The target is a DUF4326 domain-containing protein from Micromonospora.

Target sequence: MTRRIQRRRTPGWRMPAGAVYVGRPTRYGNPYPATTPTAAGRAAAVEQYRQWLTGRPDLIAAARRDLAGRDLACWCPPDQPCHADVLLTVANQPARTTVDIDPAMVDPADTADYGHRLHEAAHGIDCDCRPQIHRQFTRYAEALLCWLATDGRLTNPNRAA

Starting minibinder sequence: SYSLEEMFSKFSTKQLKIFARFINDEFEDNSAGLSENSKEYKILKAHREALLKAIKKVIKAQQ

Modelled complex:
């Protein structure tokens, strides 16, 4: 379960492990300042951010690759509207797929191995090893292995003894 | 050790058509906003092309 975290300047505070700062000047920062220092003013700035983000598929794709499953930090107090809430939603949206995947039907180790072999077959001998590419081929493998498992044909011919 | 065609030959034409759509959807999501000249875009495009080419060849062989 991911959540928004307030980054603080107090002595002794440090970023929790796995959290990512998403305020300015990062690429995820809200370019729209709140016009008033109220919750209504902050909410208006957040709505401008949400609308702006719909025109930025590059940032949406980056958020899905880099922010999914991670807690997001900004300076905003937790009781105030913040653009990080928009990013939490966007980064963790399900893929636009109709493939019926049940990950409980397959062993994650088999999925990772099959995904690696798919990547080698598609890319060639030198894996890029970028986490987002690896995750993508794992998702392909999940779909294929779930079909084999559903059909009662789960034998991964690429799995080494 | 297996080619893409060998790996995809285990699936029905119906499954492969659904999987091709899944590949295209994931490409659109992951390539959104990338410059067509970027290394990242070119890698994603090359993977998509290789996967779809193998799928099309297997589907033709099953007809």
């Amino acid at each position: 379960m991911t959540r928004r975290i307030q980054r603080r300047r107090t002595p002794g505070w440090r970023m929790p492990a796995g959290a990512v700062y998403v305020g300015r000047p990062t690429r995820y920062g809200n370019p729209y300042p709140a016009t008033t220092p109220t919750a209504a003013g902050r909410a208006a700035a957040v709505e401008q951010y949400r609308q702006w983000l719909t025109g930025r598929p590059d940032l949406i794709a980056a958020a899905r690759r880099d922010l999914a499953g991670r807690d997001l930090a900004c300076w905003c107090p937790p009781d105030q509207p913040c653009h990080a809430d928009v990013l939490l939603t966007v980064a963790n949206q399900p893929a636009r797929t109709t493939v019926d995947i049940d990950p409980a039907m397959v062993d994650p180790a088999d999925t990772a191995d099959y995904g690696h072999r798919l990547h080698e077959a598609a890319h060639g001998i030198d894996c890029d090893c970028r986490p987002q590419i690896h995750r993508q081929f794992t998702r392909y493998a999940e779909a294929l292995l779930c079909w084999l498992a559903t059909d009662g044909r789960l034998t991964n011919p690429n799995r080494a003894a | 050790s297996y080619s893409l065609e060998e790996m995809f030959s285990k699936f029905s034409t119906k499954q492969l058509k659904i999987f091709a759509r899944f590949i295209n959807d994931e490409f659109e999501d992951n390539s959104a906003g990338l410059s067509e000249n970027s290394k990242e875009y070119k890698i994603l495009k090359a993977h998509r092309e290789a996967l779809l080419k193998a799928i099309k060849k297997v589907i033709k062989a099953q007809q």

All structures and effects described here come from computation, and none has been measured in an experiment.

The binder's Asn30, in helix 2, only grazes the target's Gln136. What happens with the swap N30S?

Prediction: It is predicted to be harmless but no gain, so the starting design stays. Ser30 hydrogen-bonds to Gln136, while the binder's Asp25 and Asp29 lose their contacts with the target's Arg96. The gain and the losses may cancel.

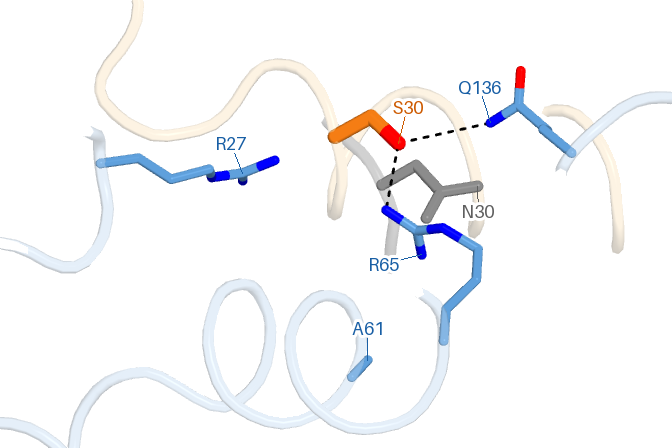
N30S, with the old side chain in gray, the new one in orange, and target residues Arg27, Ala61, Arg65 and Gln136 in blue. Here and below, any dashes link polar atoms that lie close in one sampled model; the description keeps to bonds found in a majority of the models.

In helix 1, the binder's Leu4 rests against the target's Ala121 and Ala122. What does L4I do?

Prediction: The calculation disfavors this step. Ile4 touches the target's Leu118 and Ala121 but leaves Ala122, and new contacts from the binder's Lys39 and Ile43 do not compensate. Isoleucine's shape may fit this surface less well than leucine's.

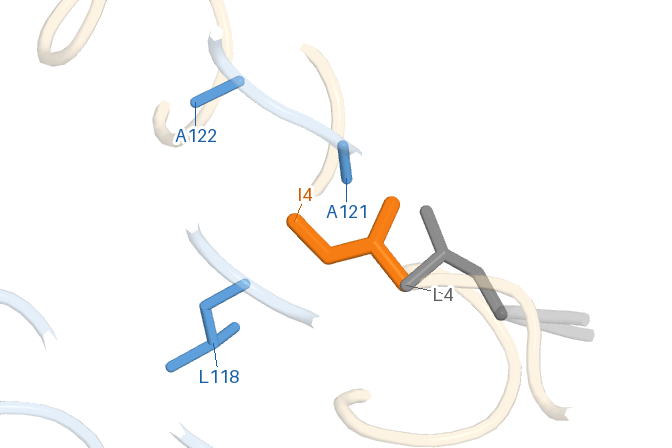
L4I beside the target's Leu118, Ala121 and Ala122.

Phe11, in a binder loop, lies against the target's Leu144, Trp147 and Leu148. How does F11M fare?

Prediction: It is predicted to impair binding severely, and the binder can no longer be placed reliably. Methionine is also hydrophobic, but its long, flexible chain may be a poor match for this spot.

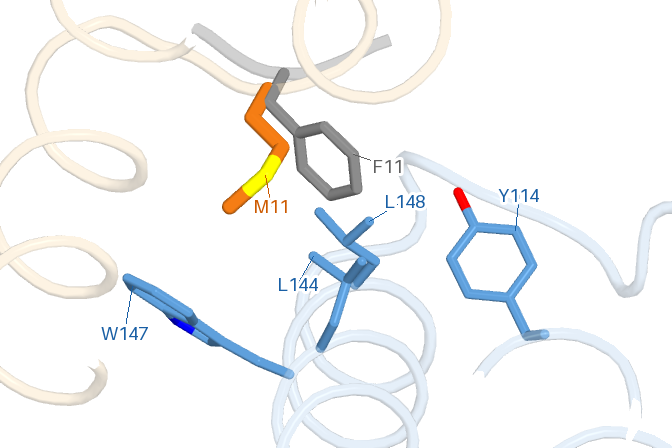
F11M with the target's Tyr114, Leu144, Trp147 and Leu148.

The binder's Asp25, in helix 2, touches the target's Arg96. What if D25E lengthens it by one carbon?

Prediction: The calculation is indifferent, and Asp25 stays. Glu25 touches the target's Thr97 instead, apparently an even trade between neighbors.

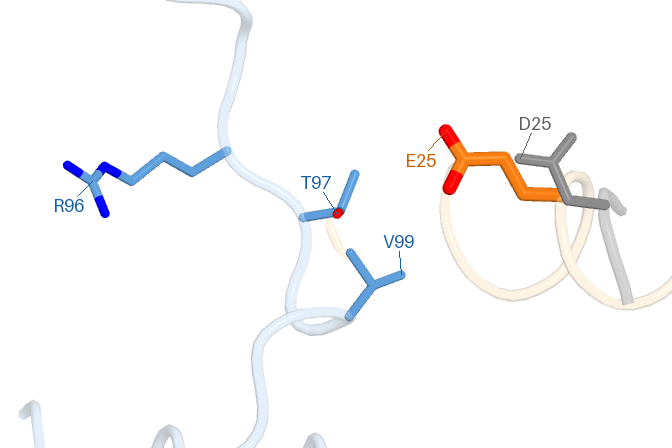
D25E near the target's Arg96, Thr97 and Val99.

Phe19, in the binder's helix 2, nestles among the target's Tyr140, Ala143, Leu144 and Trp147. What comes of adding a hydroxyl with F19Y?

Prediction: This swap is strongly disfavored by the calculation, which finds no dependable arrangement of the complex. The largely nonpolar site probably lacks either room or a hydrogen-bond partner for the hydroxyl.

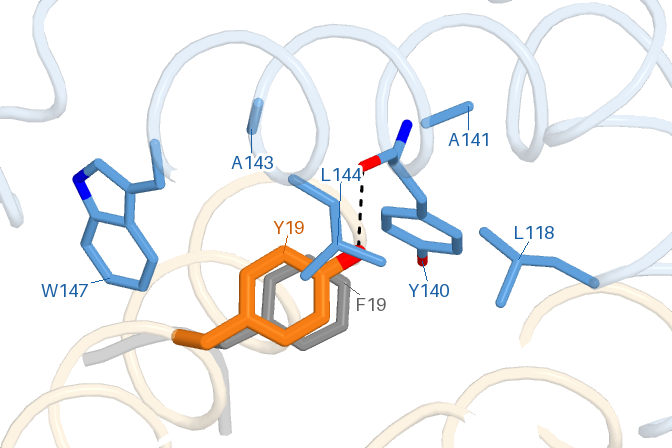
F19Y among target residues including Tyr140, Ala143, Leu144 and Trp147.

On the same helix, Glu26 forms a salt bridge with the target's Arg139 and leans on its Tyr140. What would you expect from E26Y?

Prediction: The step is predicted to be very harmful, leaving the binder's position uncertain. Tyrosine removes the negative charge that pairs with Arg139 and adds bulk, and either could be responsible.

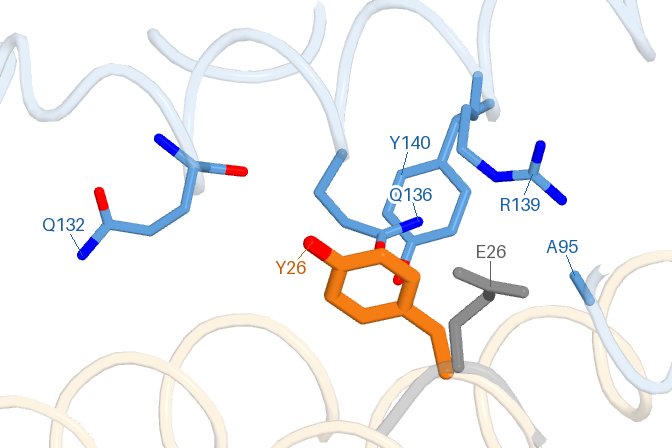
E26Y overlaid on the earlier pose, with the target's Gln132, Gln136, Arg139 and Tyr140.

The binder's Asp29, also in helix 2, makes a salt bridge with the target's Arg96. What is the result of D29E?

Prediction: Predicted binding is about the same, and the swap is not kept. Glu29 hardly reaches Arg96, but the binder's Lys39 gains a salt bridge to the target's Asp128, and binder Ile43 meets target Cys129. These may offset the loss.

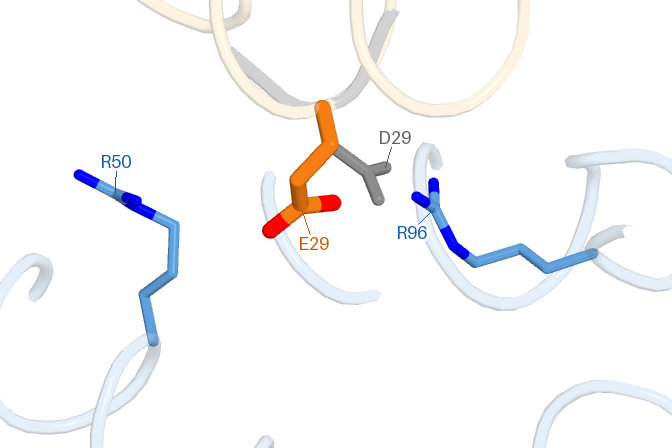
D29E with the target's Arg50 and Arg96, the old binder overlaid on the new pose.

Return to the binder's Leu4 and its target neighbors Ala121 and Ala122. How about L4M?

Prediction: Binding is predicted to be impaired. Met4 touches both alanines, yet the binder's Gln15 loses its hydrogen bond to the target's Asp151. With isoleucine also disfavored, leucine's particular shape may help seat the binder.

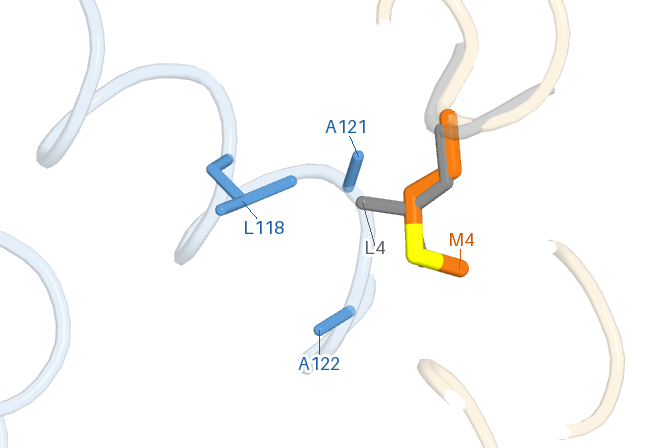
L4M with the target's Leu118, Ala121 and Ala122, shown in the new pose.

Where the binder's Asn30 brushes the target's Gln136, what does the long, positive side chain of N30R bring?

Prediction: It is predicted to be harmful. Arg30 lies against Gln136 but comes close to the target's Arg139, and repulsion between the two positive charges may outweigh the added contact.

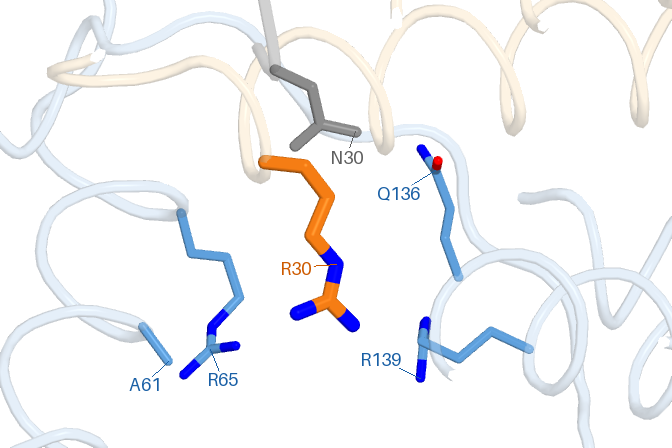
N30R near the target's Ala61, Arg65, Gln136 and Arg139.

The ring of the binder's Phe19 contacts the target's Tyr140, Ala143, Leu144 and Trp147. What follows from F19L?

Prediction: This step is predicted to improve binding and becomes the best design so far. Leu19 keeps Tyr140 and Trp147 as neighbors, while the binder's His47 loses touch with the target's Ala122. The contacts alone do not explain the gain. Given the tyrosine result, a smaller nonpolar side chain may sit more comfortably here.

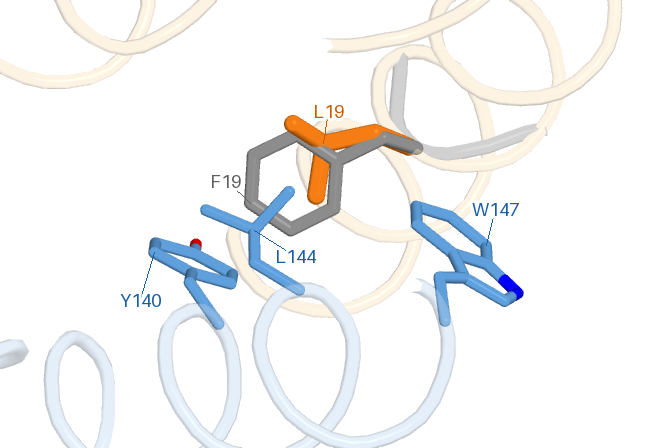
F19L with the target's Tyr140, Leu144 and Trp147, shown in the new pose.

With Leu19 carried forward, His47 in the binder's helix 3 hydrogen-bonds to the target's His123 and touches its Phe137. What is the effect of H47L?

Prediction: The calculation disfavors it heavily and yields no trustworthy binding geometry. Leucine's side chain cannot make the hydrogen bond and lacks the flat ring, so this site likely depends on one or both.

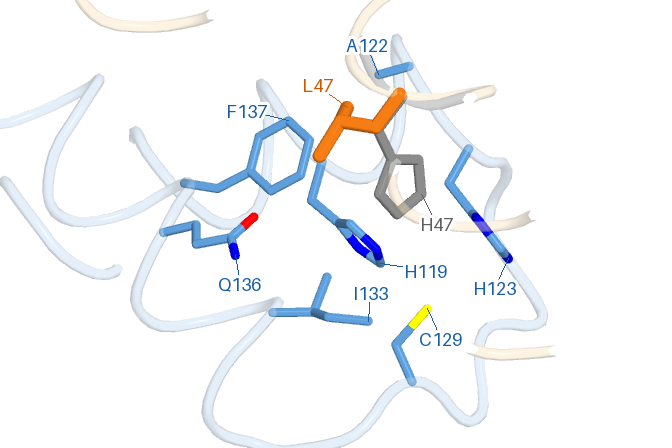
H47L overlaid on the earlier pose, with target residues including His123, Ile133 and Phe137.

One turn along, the binder's Leu51 sits against the target's Ala122, Phe137 and Tyr140. How is L51E received?

Prediction: A large loss of binding is predicted, with no reliable placement of the binder. Burying a carboxylate among these residues would probably strip it of water without offering a positive partner.

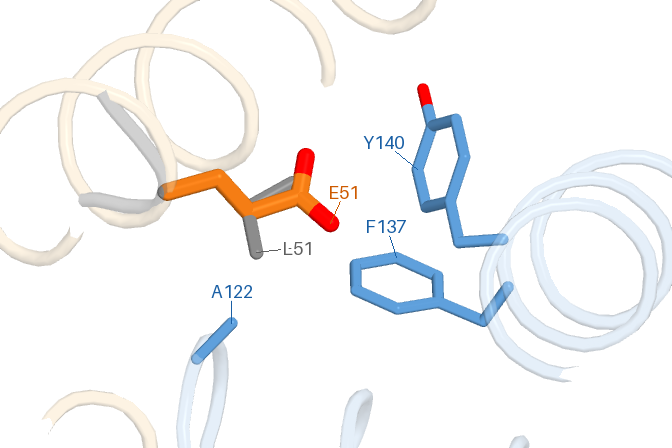
L51E overlaid on the earlier pose, with the target's Ala122, Phe137 and Tyr140.

The binder's Phe11 still touches the target's Leu144, Trp147 and Leu148. What does F11M do now that Leu19 is present?

Prediction: Once more it is predicted to be very harmful, and the structure of the complex is uncertain. The difficulty with methionine seems not to depend on whether binder position 19 holds phenylalanine or leucine.

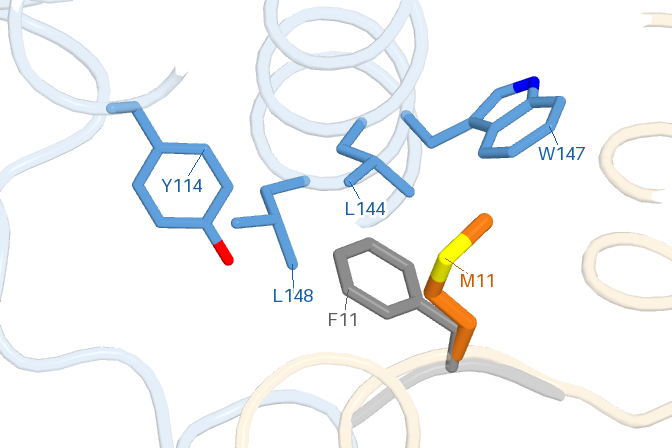
F11M overlaid on the earlier pose, with the target's Tyr114, Leu144, Trp147 and Leu148.

In helix 3, the binder's Ala50 meets the target's Ala122. What happens when A50Y puts an aromatic ring there?

Prediction: The swap is predicted to impair binding greatly. Tyr50 still touches only Ala122, and the backbone of the binder's Asp25 gains a hydrogen bond to the target's Arg96. These contacts do not account for the loss, but a spot where two alanines meet may leave too little room for a ring.

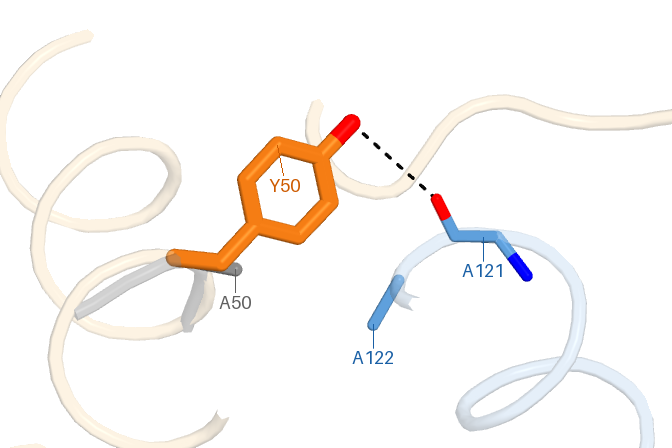
A50Y with the target's Ala121 and Ala122, shown in the new pose.

Suppose the binder's Phe11, lying against the target's Leu144, Trp147 and Leu148, becomes small and polar. Where does F11N lead?

Prediction: The swap is favored by the calculation and joins F19L in the best design so far. Asn11 hydrogen-bonds to the backbone of the target's Leu144 and still touches Leu144 and Leu148. Helix 1 of the binder gains contacts too: Leu4 with target Leu118, Phe8 with target Leu144, and a hydrogen bond from the Met7 backbone to target Tyr114. A short side chain with a bond that methionine cannot supply may let this region settle closer.

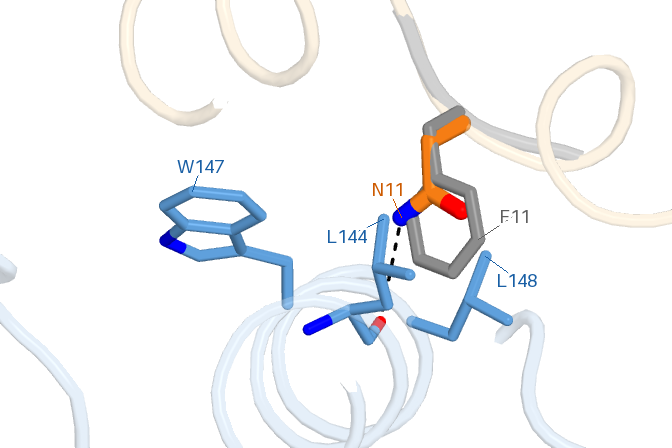
F11N with the target's Leu144, Trp147 and Leu148, shown in the new pose.

In this design, the binder's Asn30 hydrogen-bonds to the target's Gln132. How does N30Y turn out?

Prediction: It is disfavored by the calculation, so Asn30 stays. Tyr30 touches the target's Arg64, Gln132 and Gln136, hydrogen-bonds to target Arg139, and bonds through its backbone to target Arg65. The added contacts do not explain the outcome. Since arginine is also disfavored and serine is harmless, this position may prefer a small side chain.

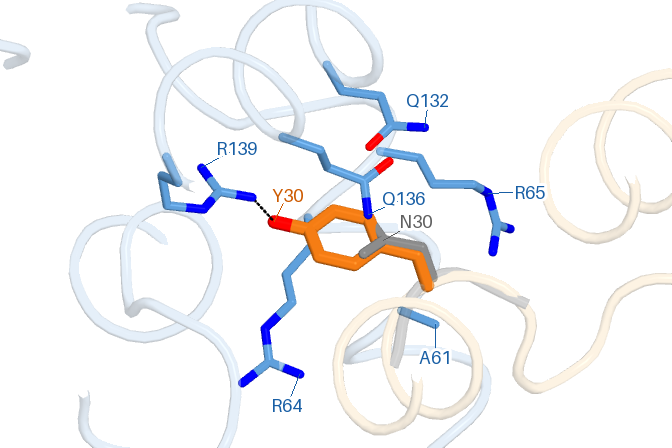
N30Y with target residues including Arg64, Arg65, Gln132, Gln136 and Arg139, shown in the new pose.

The best design overall is F19L+F11N, predicted to bind far better than the start, with a confidently modelled interface.

Final sequence: SYSLEEMFSKNSTKQLKILARFINDEFEDNSAGLSENSKEYKILKAHREALLKAIKKVIKAQQ

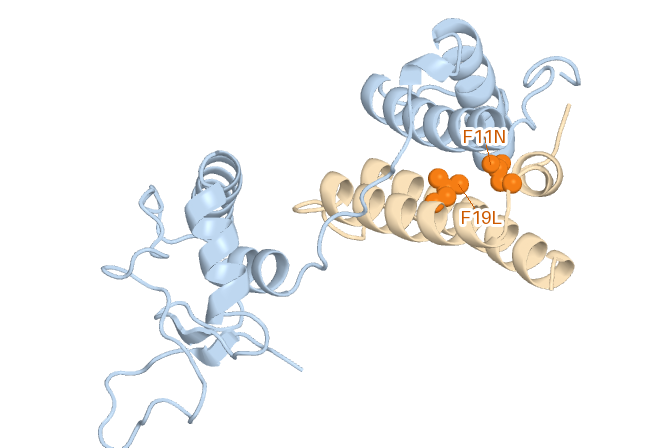
The final complex, with the target in pale blue, the binder in pale orange and the side chains of F19L+F11N as orange spheres.

So what does this target want from a binder? The predictions favor a nonpolar face fitted to its helices: leucine at binder position 4 against target Leu118, Ala121 and Ala122, leucine at 19 against target Tyr140, Leu144 and Trp147, leucine at 51 against target Phe137 and Tyr140, and a small alanine at 50. The binder's Met7, Phe8, Ile18, Phe22, Ile23 and Leu44 complete that face in the model, though no step tests them.

They also favor precisely placed polar groups on the binder: Asn11 bonding to the backbone of target Leu144, His47 bonding to target His123, and Glu26 pairing with target Arg96 and Arg139. Binder positions 25 and 29 accept either acidic residue, and position 30 accepts asparagine or serine.

The calculation argues against isoleucine or methionine at 4, methionine at 11, tyrosine at 19 or 26, large side chains at 30 or 50, leucine at 47 and a negative charge at 51. Fit and well-placed polar partners appear to matter more here than added bulk or extra contacts.